Researcher: The target is a phage related protein from Bartonella: MKADMDKIIREEARLIILKGLACERSETLSSAMIERLLYSYGIRRDRDFVHNELSWMEDQGAVTLKQMGSVFLRR

The starting antibody Fv, numbered sequentially along each chain, is: VH: EVQLQQSGPELEKPGASVKISCMASGYTFTQSFMNWVKQSNGKSLEWIGNILPLMSTTRYNQKFKDKATLTVDKSSSTAYMQLKSLTSEDSAVYYCARDSPDSDPGGALDYWGQGTSVTVSS VL: DIVMTQSPATLSVTPGDRVSLSCRASQSIGTNLHWYQQKSHESPRLLIKYASESVIPSRFSGSGSGSDFTLSINSVEPEDVGVYYCQNNTHDTVTFGSGTKLEIK

Folding the sequences together gives this model.
């Protein structure tokens, strides 16, 4: 039950992050902005959650992480 | 410098609708929540709701969810609030205010517009 | 929703006085409490965020955590006349106190 909810939340968060990056003209968001974006969808998780999801997405080739916590959509 | 410039005073009849604008400058409009606040009788402050312009995600105070509609125009960096079915109880000063980018989401409101007076005649 | 109770409703003081304004939350809100000043015919202005973090260097200081919070003015000046509000945003809702009007005798 808890594990299933955590998986669903992570998958939704990843989708929202990709949509937000696609909406931004630069295709770049800071990790702080991503936290705000997730918050606006009802995903109220801390910066560590955001960082872990971004790291996973980078490992999958979906995004690129830069210094200062900037995130770029990988095409 | 951050500025929030609101539209001018409104005088309306009961039952009408009004749309108030808040034009933002001096920061990245898409990346801060824009909040709307009602001030009644020059004192009572009530939060109406907010919108994150990036994807137009909104949250409303339940008291206002059937009264107010929040929208944005990203190309002009302008937030809007529409009030419908106006009654004398809607007569108030309405402010836009952004959340502080250095706070947790939905945190302190660090810049405020000058306010828009709405008067609903009897 | 969290109810914010401010006291007193009106505070009449003499220039130079040290004053304290109270804000009480109906539930514990940690330090998620912000203070605003509103002068006549002006918009609210953020003074203190997160209970004690001053936004600008001033005679204003904030203290408290949990449910009891205080805004202190160490030496009141005539320009401090106005209404002071506390605000929290715990539980995804922004709520304001009813305000304390500060006036000069």
């Amino acid at each position: 039950m808890k594990a299933d909810m955590d998986k669903i939340i992570r998958e939704e968060a990843r989708l929202i992050i990709l949509k937000g990056l696609a909406c931004e003209r630069s295709e770049t968001l800071s990790s702080a902005m991503i936290e705000r974006l997730l918050y606006s969808y009802g995903i109220r998780r801390d910066r560590d959650f955001v960082h872990n999801e971004l790291s996973w997405m980078e490992d999958q080739g979906a995004v690129t992480l830069k210094q200062m916590g900037s995130v770029f959509l990988r095409r | 410098e951050v500025q929030l410039q609101q539209s001018g005073p409104e005088l309306e009849k009961p039952g009408a609708s009004v749309k108030i604008s808040c034009m933002a400058s001096g920061y990245t409009f898409t990346q801060s929540f824009m909040n709307w606040v009602k001030q009644s009788n020059g004192k009572s402050l009530e939060w109406i709701g907010n919108i994150l312009p990036l994807m137009s995600t909104t949250r409303y105070n339940q008291k206002f969810k059937d009264k107010a509609t929040l929208t944005v125009d990203k190309s002009s960096s302008t937030a809007y609030m529409q009030l419908k079915s106006l009654t004398s109880e809607d007569s108030a000063v309405y402010y836009c205010a952004r959340d502080s980018p250095d706070s947790d989401p939905g945190g302190a409101l660090d810049y405020w517009g000058q306010g828009t007076s709405v008067t609903v005649s009897s | 929703d969290i109810v914010m109770t401010q006291s007193p409703a009106t505070l009449s003081v003499t220039p130079g006085d040290r004053v304290s304004l109270s804000c009480r939350a109906s539930q514990s809100i940690g330090t998620n409490l912000h203070w605003y000043q509103q002068k006549s015919h002006e918009s609210p202005r953020l003074l203190i965020k997160y209970a004690s973090e001053s936004v600008i260097p001033s005679r204003f200081s904030g203290s408290g955590s949990g449910s009891d919070f205080t805004l202190s003015i160490n030496s009141v000046e005539p320009e401090d006349v106005g209404v002071y509000y506390c605000q929290n945003n715990t539980h995804d809702t922004v709520t304001f106190g009813s305000g304390t009007k500060l006036e000069i005798k």

Modeller: All structures and effects discussed here come from computation, not from experiment.

Researcher: Is the VH D99E variant predicted to be a stronger binder?

Modeller: Yes, stronger, so it becomes the parent. In CDR-H3, VH D99 forms a salt bridge with target R36, whereas the longer glutamate has no steady contact. VH S100, VH S103 and VL D92 also lose hydrogen bonds. In exchange, VH Q31 gains a backbone hydrogen bond with target R36, VH D104 pairs with target R47, and VL H91 meets target Y39. Any benefit probably comes from this rearrangement.

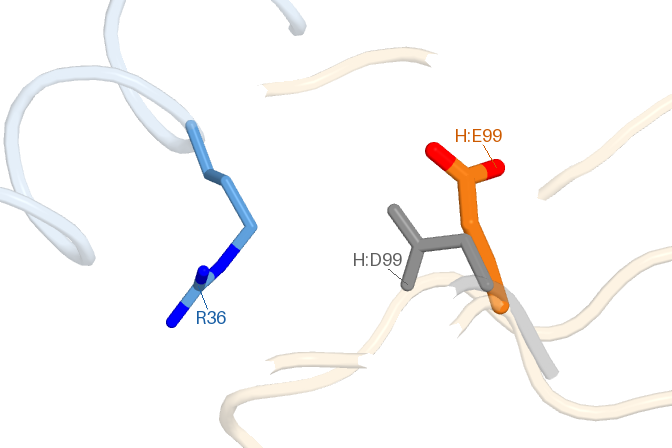
VH D99E near target R36, with the old side chain gray, the new one orange and target residues blue. Each close-up shows one of several predicted models, with close polar atoms joined by dashes; the discussion ignores those that don't recur across predictions.

Researcher: I'd welcome your opinion on whether VH T57Q pushes the predicted affinity up or down.

Modeller: Down. In CDR-H2, both threonine and glutamine hydrogen-bond to target S40 and rest against S40 and Y41. The salt bridge from VH D104 to target R47 disappears, but nothing local explains the decline.

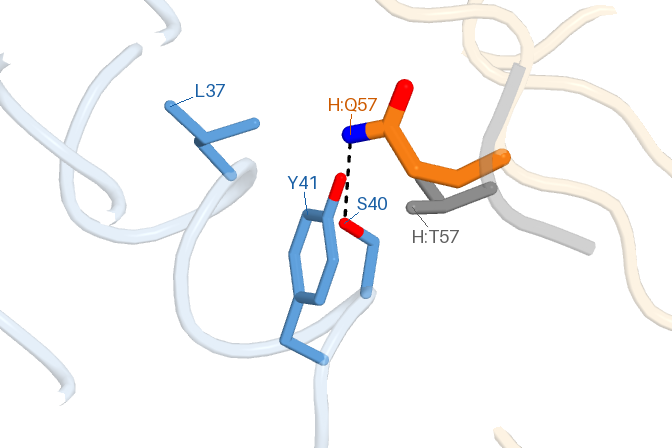
VH T57Q beside target L37, S40 and Y41.

Researcher: Does VH T57S enhance binding in the model?

Modeller: No, it reduces predicted binding. Serine keeps the same contacts with target S40 and Y41, so these don't explain it. Perhaps threonine's branched shape holds the hydroxyl in place better.

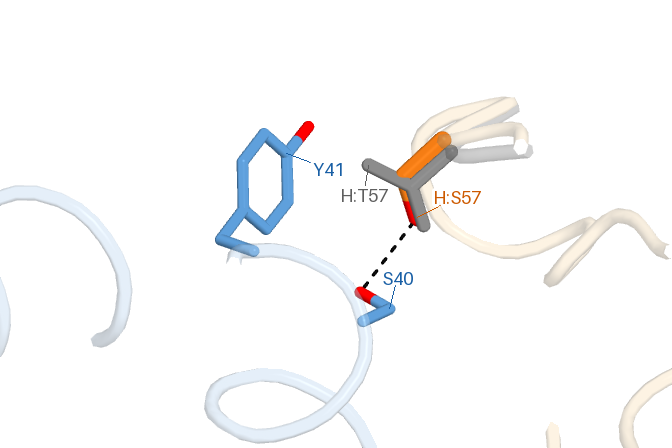
VH T57S beside target S40 and Y41.

Researcher: Is VH P101G expected to bind more strongly?

Modeller: No, more weakly. The proline in CDR-H3 makes a backbone hydrogen bond with target R36, which glycine only grazes. VH Q31 gains a hydrogen bond to target E24, but VH L54 leaves target M33 and VH D104 loses its salt bridge. Glycine's flexibility may loosen a loop that proline holds in shape.

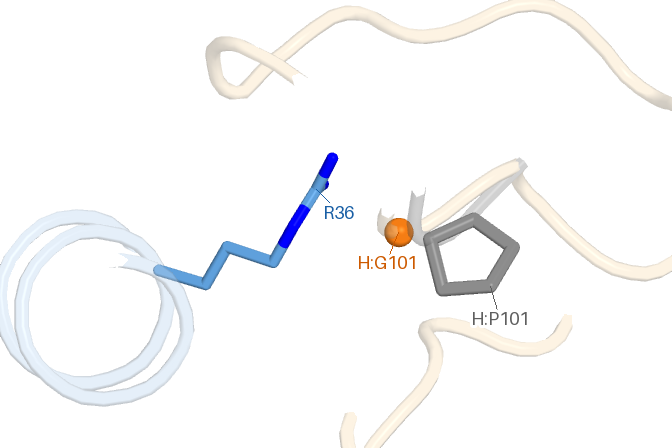
VH P101G beside target R36.

Researcher: Which way does VH L54V + VH P105R + VL D92L move the predicted affinity?

Modeller: Far down, with no reliable model of the complex. In the parent, VH L54 of CDR-H2 touches target G20, C23, E24, L29, M33 and L37. VH P105 of CDR-H3 lies against target E35, R36 and Y39, and VL D92 of CDR-L3 forms a salt bridge with target R44. Shrinking a hydrophobic anchor, putting arginine beside arginine and removing a charge pair could each hurt, but I can't apportion the blame.

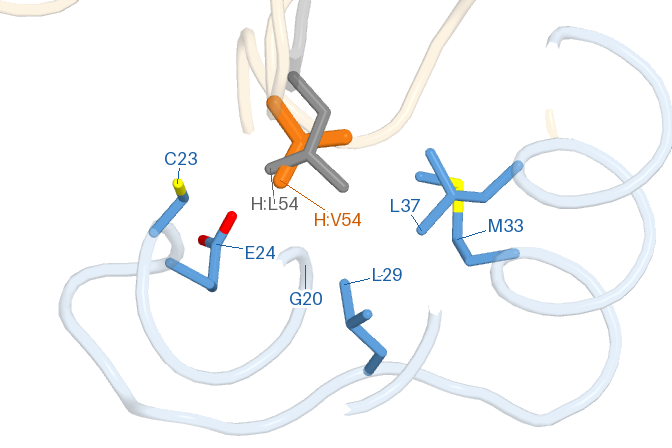
VH L54V with target G20, C23, E24, L29, M33 and L37.

Researcher: Does VH F33Y + VH L54F + VH P101I enhance modelled binding?

Modeller: No, it reduces it. Tyrosine at VH 33, in CDR-H1, keeps phenylalanine's packing on target R36 and S40 and adds hydrogen bonds to their backbone. However, VH F54 misses target C23, and VH I101 touches target R36 without proline's backbone hydrogen bond. VH T30 also loses its bond to target E24, and VH M55 leaves target Y41. The new bonds apparently don't compensate, though no single mutation is isolated.

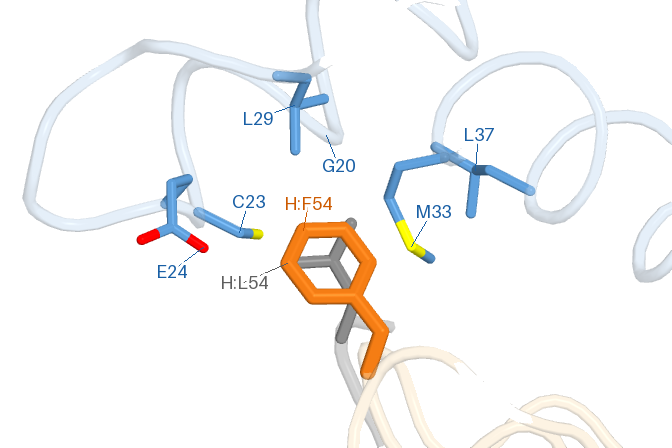
VH L54F with target G20, C23, E24, L29, M33 and L37.

Researcher: Is the VH T57W variant a stronger binder in the predictions?

Modeller: No, it's far weaker, and the model cannot place it on the target with any certainty. Threonine sits against target S40 and Y41, where a large indole probably has no room. Smaller, longer and bulkier replacements all fall short of it.

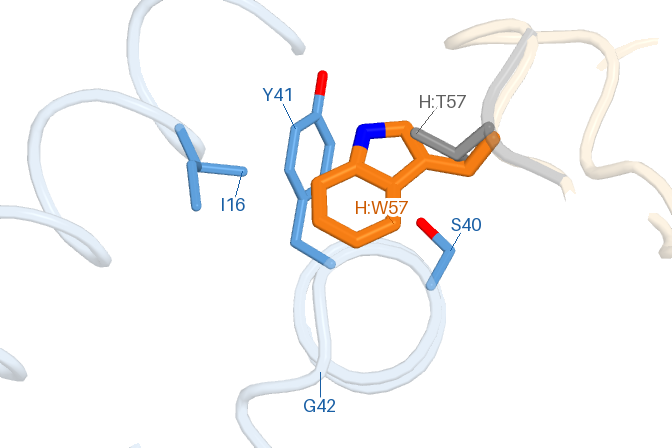
VH T57W laid onto the parent's pose, near target I16, S40, Y41 and G42.

Researcher: Would you expect VH Q31H to push affinity up or down?

Modeller: Up, by the prediction, making this design the parent. In CDR-H1, histidine keeps glutamine's packing on target M33 and its backbone hydrogen bond with R36. It also bonds to target E24, while VH T30 gives up that role. The ring may suit this spot because it can donate a hydrogen bond to a carboxylate while lying against methionine.

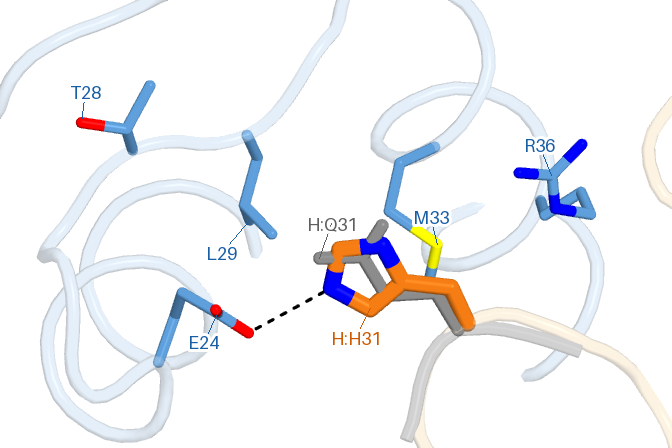
VH Q31H with target E24, L29, M33 and R36.

Researcher: Does VH S103N enhance predicted binding?

Modeller: No, it's essentially unaltered, and the parent stays. Serine and asparagine at this CDR-H3 position both just brush target R36, so the swap probably has little to act on. VH L54 loses contact with target G20 and E24 at no evident cost.

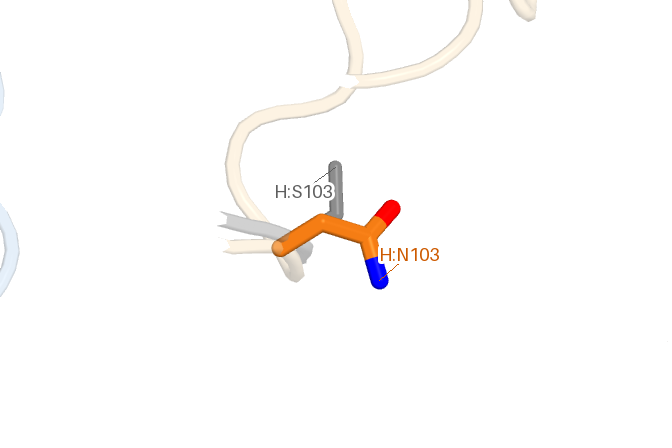
Close-up of VH S103N, with no target residue near enough to be drawn.

Researcher: Is VH L52F modelled as a stronger binder?

Modeller: No, a weaker one. This CDR-H2 leucine fits against target M33, R36, L37 and S40. Phenylalanine loses M33, and nearby VH L54 loses both target M33 and L37. VH S103 regains a backbone hydrogen bond with target R36, but the rigid ring seems to disrupt the packing that the two leucines share.

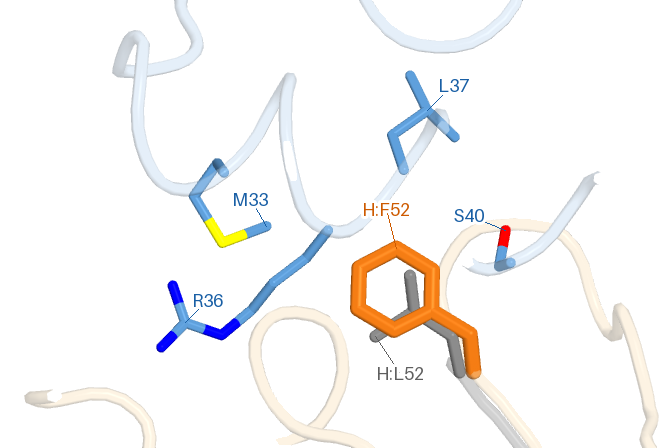
VH L52F with target M33, R36, L37 and S40.

Researcher: What's your view on VH R59W: predicted affinity up or down?

Modeller: Neither direction, it seems, so it isn't kept. The arginine in CDR-H2 hydrogen-bonds to the backbone of target Y39 but sits near the like charge of target R44. Tryptophan removes that pairing, bonds to the backbone of target S40 and lies against G42 and R44. Meanwhile VH L52 loses contact with target R36, so gains and losses may cancel.

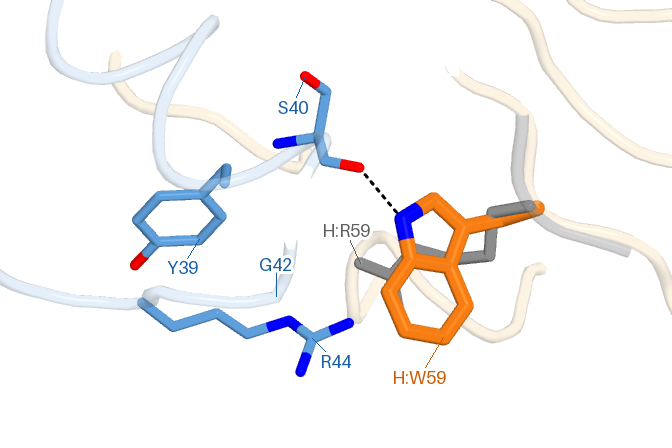
VH R59W with target Y39, S40, G42 and R44.

Researcher: Does VH H31N enhance binding, as modelled?

Modeller: No, it reduces it. Asparagine retains the contacts with target M33 and R36 but lacks the hydrogen bond to E24. VH L54 also loses target G20 and C23, and VH D104 loses target R47. Both amides trail histidine here, which supports the idea that its bond to E24 matters.

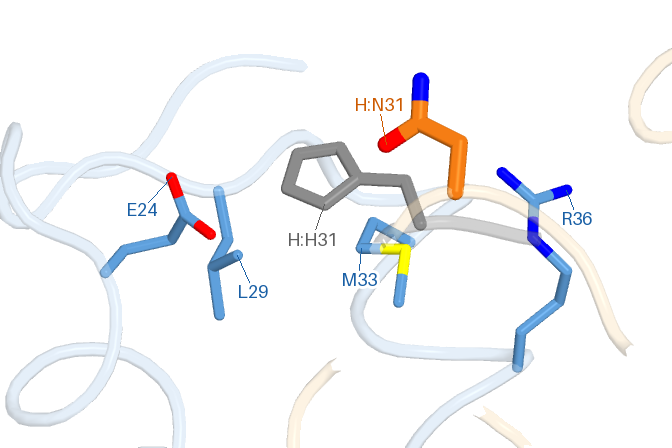
VH H31N with target E24, L29, M33 and R36.

Researcher: Is VH R59W + VH S103N + VL H91V predicted to be a stronger binder?

Modeller: Yes, stronger, and all three mutations pass into the new parent. VH W59 keeps arginine's hydrogen bond to the backbone of target Y39 and covers S40 and G42, while VH N103 stays peripheral. In CDR-L3, VL H91 touches target R44, whereas valine sits against the ring of target Y39. VL T90 gains a backbone hydrogen bond with R44. Each VH mutation is neutral alone, which points to the valine or to cooperation among them, but there is no design with the valine alone.

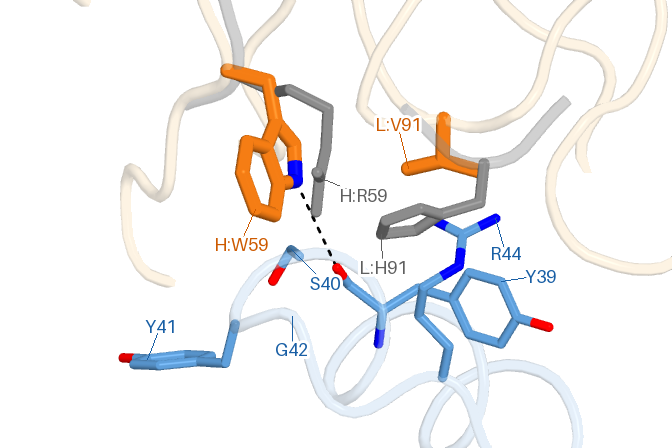
VH R59W and VL H91V with target Y39, S40, Y41, G42 and R44.

Researcher: Does VH L54T send the computed affinity up or down?

Modeller: Sharply down. Leucine reaches target C23, E24, L29, M33 and L37, while threonine retains only L37. A short, polar side chain seems poorly matched to this largely hydrophobic patch.

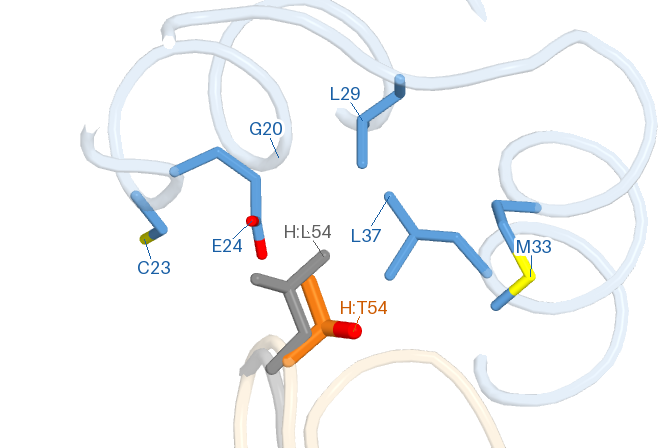
VH L54T with target G20, C23, E24, L29, M33 and L37.

Researcher: Does VH L54V on its own enhance predicted binding?

Modeller: No, it reduces it, though less severely than threonine. Valine touches target E24 and M33 but loses C23, L29 and L37. New contacts from VH T30 to target E24 and from VH M55 to target G20 don't make up the difference. Valine and threonine have similar shapes, so both reach and nonpolar character appear to count.

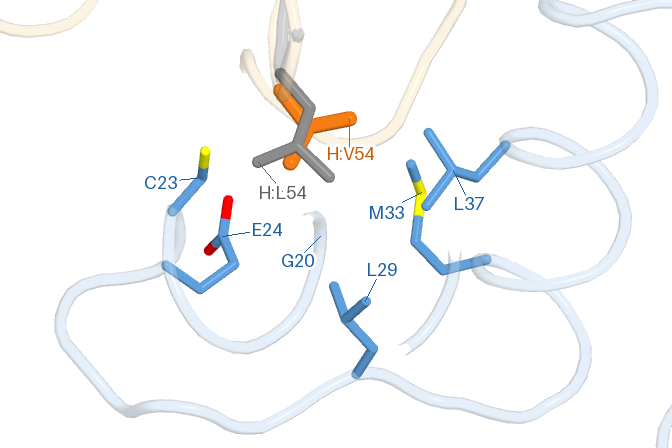
VH L54V with target G20, C23, E24, L29, M33 and L37.

Researcher: Is the VH W59N variant expected to be a stronger binder?

Modeller: No, a weaker one. Asparagine hardly reaches target S40, giving up tryptophan's contact with G42 and its bond to the Y39 backbone. VL T90 loses its bond with target R44 too. Arginine and tryptophan both reach the target backbone, so length with a hydrogen-bond donor may be what this position needs.

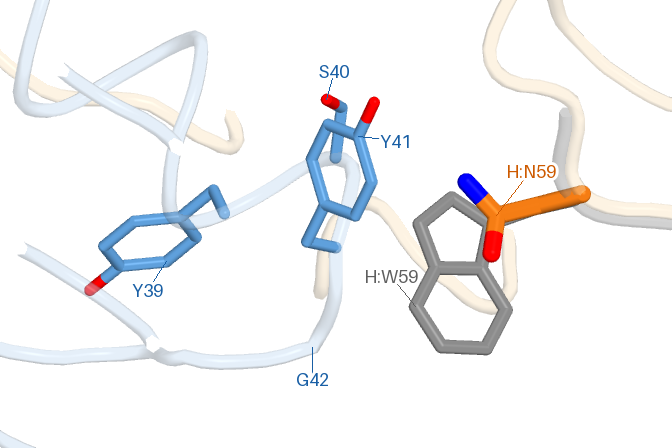
VH W59N with target Y39, S40, Y41 and G42.

Researcher: I'd welcome your opinion on whether VH F33W raises or lowers the predicted affinity.

Modeller: It lowers it greatly, and no dependable binding pose emerges. Phenylalanine lies against target R36 and S40, in the middle of the interface. The wider double ring is probably too large for that space.

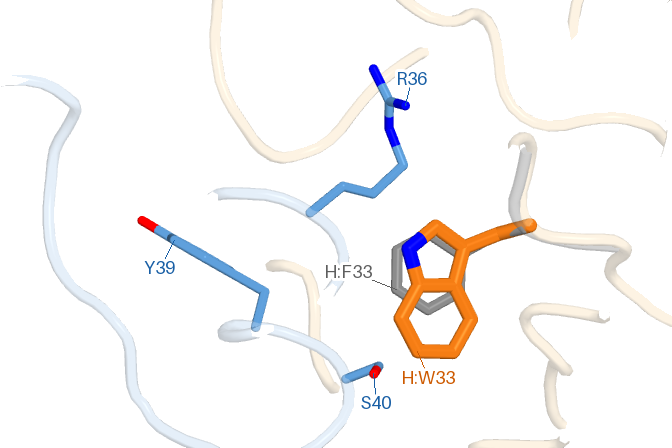
VH F33W laid onto the parent's pose, near target R36, Y39 and S40.

Researcher: Does VH M55R enhance binding in the predictions?

Modeller: No, it reduces it greatly. This CDR-H2 methionine nestles among target K19, L37 and Y41. Arginine keeps only Y41, and the binder shifts: VH H31 loses its bond with target R36, VH F33 leaves target S40, and VH L52 leaves target L37. A positive charge is plausibly unwelcome beside a lysine and a leucine.

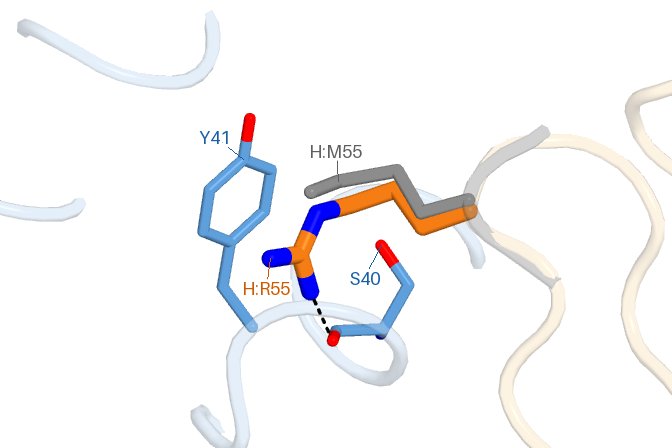
VH M55R near target S40 and Y41, with the parent laid onto the new pose.

Researcher: Which design comes out best overall?

Modeller: The one carrying VH Q31H + VH R59W + VH D99E + VH S103N + VL H91V. It is predicted to bind far better than the starting Fv, with a confidently modelled interface. Its sequence is: VH: EVQLQQSGPELEKPGASVKISCMASGYTFTHSFMNWVKQSNGKSLEWIGNILPLMSTTWYNQKFKDKATLTVDKSSSTAYMQLKSLTSEDSAVYYCARESPDNDPGGALDYWGQGTSVTVSS VL: DIVMTQSPATLSVTPGDRVSLSCRASQSIGTNLHWYQQKSHESPRLLIKYASESVIPSRFSGSGSGSDFTLSINSVEPEDVGVYYCQNNTVDTVTFGSGTKLEIK

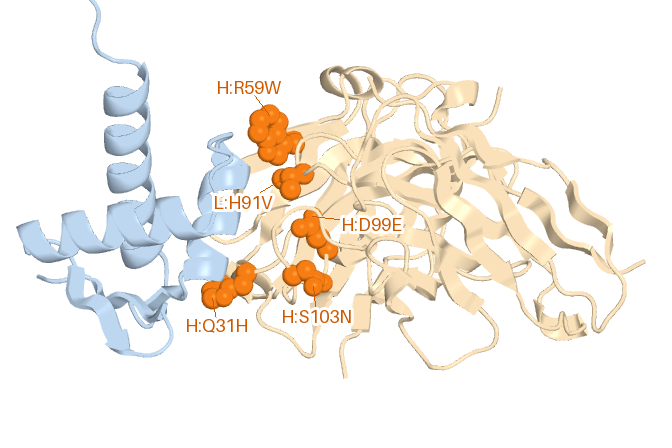
The final complex, with the target pale blue, the binder pale orange and the side chains that differ from the start as orange spheres.

Researcher: What does this target want from a binder?

Modeller: The predictions favor close, mostly nonpolar packing on the helical surface formed by target M33, R36, L37, S40 and Y41. CDR-H2 supplies much of it, through leucines at VH 52 and 54, methionine at VH 55 and threonine at VH 57, which also hydrogen-bonds to target S40. Phenylalanine at VH 33 fits beside them.

Around that core, they favor histidine at VH 31 for target E24, proline at VH 101 for the backbone bond with target R36, and a long donor such as tryptophan at VH 59. Glutamate is preferred to aspartate at VH 99, apparently indirectly. The best design also has VH P105 and VL V91 against target Y39, and VL D92 paired with target R44, though none of these is varied alone. VH 103 accepts serine or asparagine.

The predictions disfavor larger rings at VH 52 and 57, tryptophan at VH 33, short side chains at VH 54 and 59, arginine at VH 55 and glycine at VH 101. On this surface, keeping the core well fitted appears to matter more than adding any one hydrogen bond or salt bridge.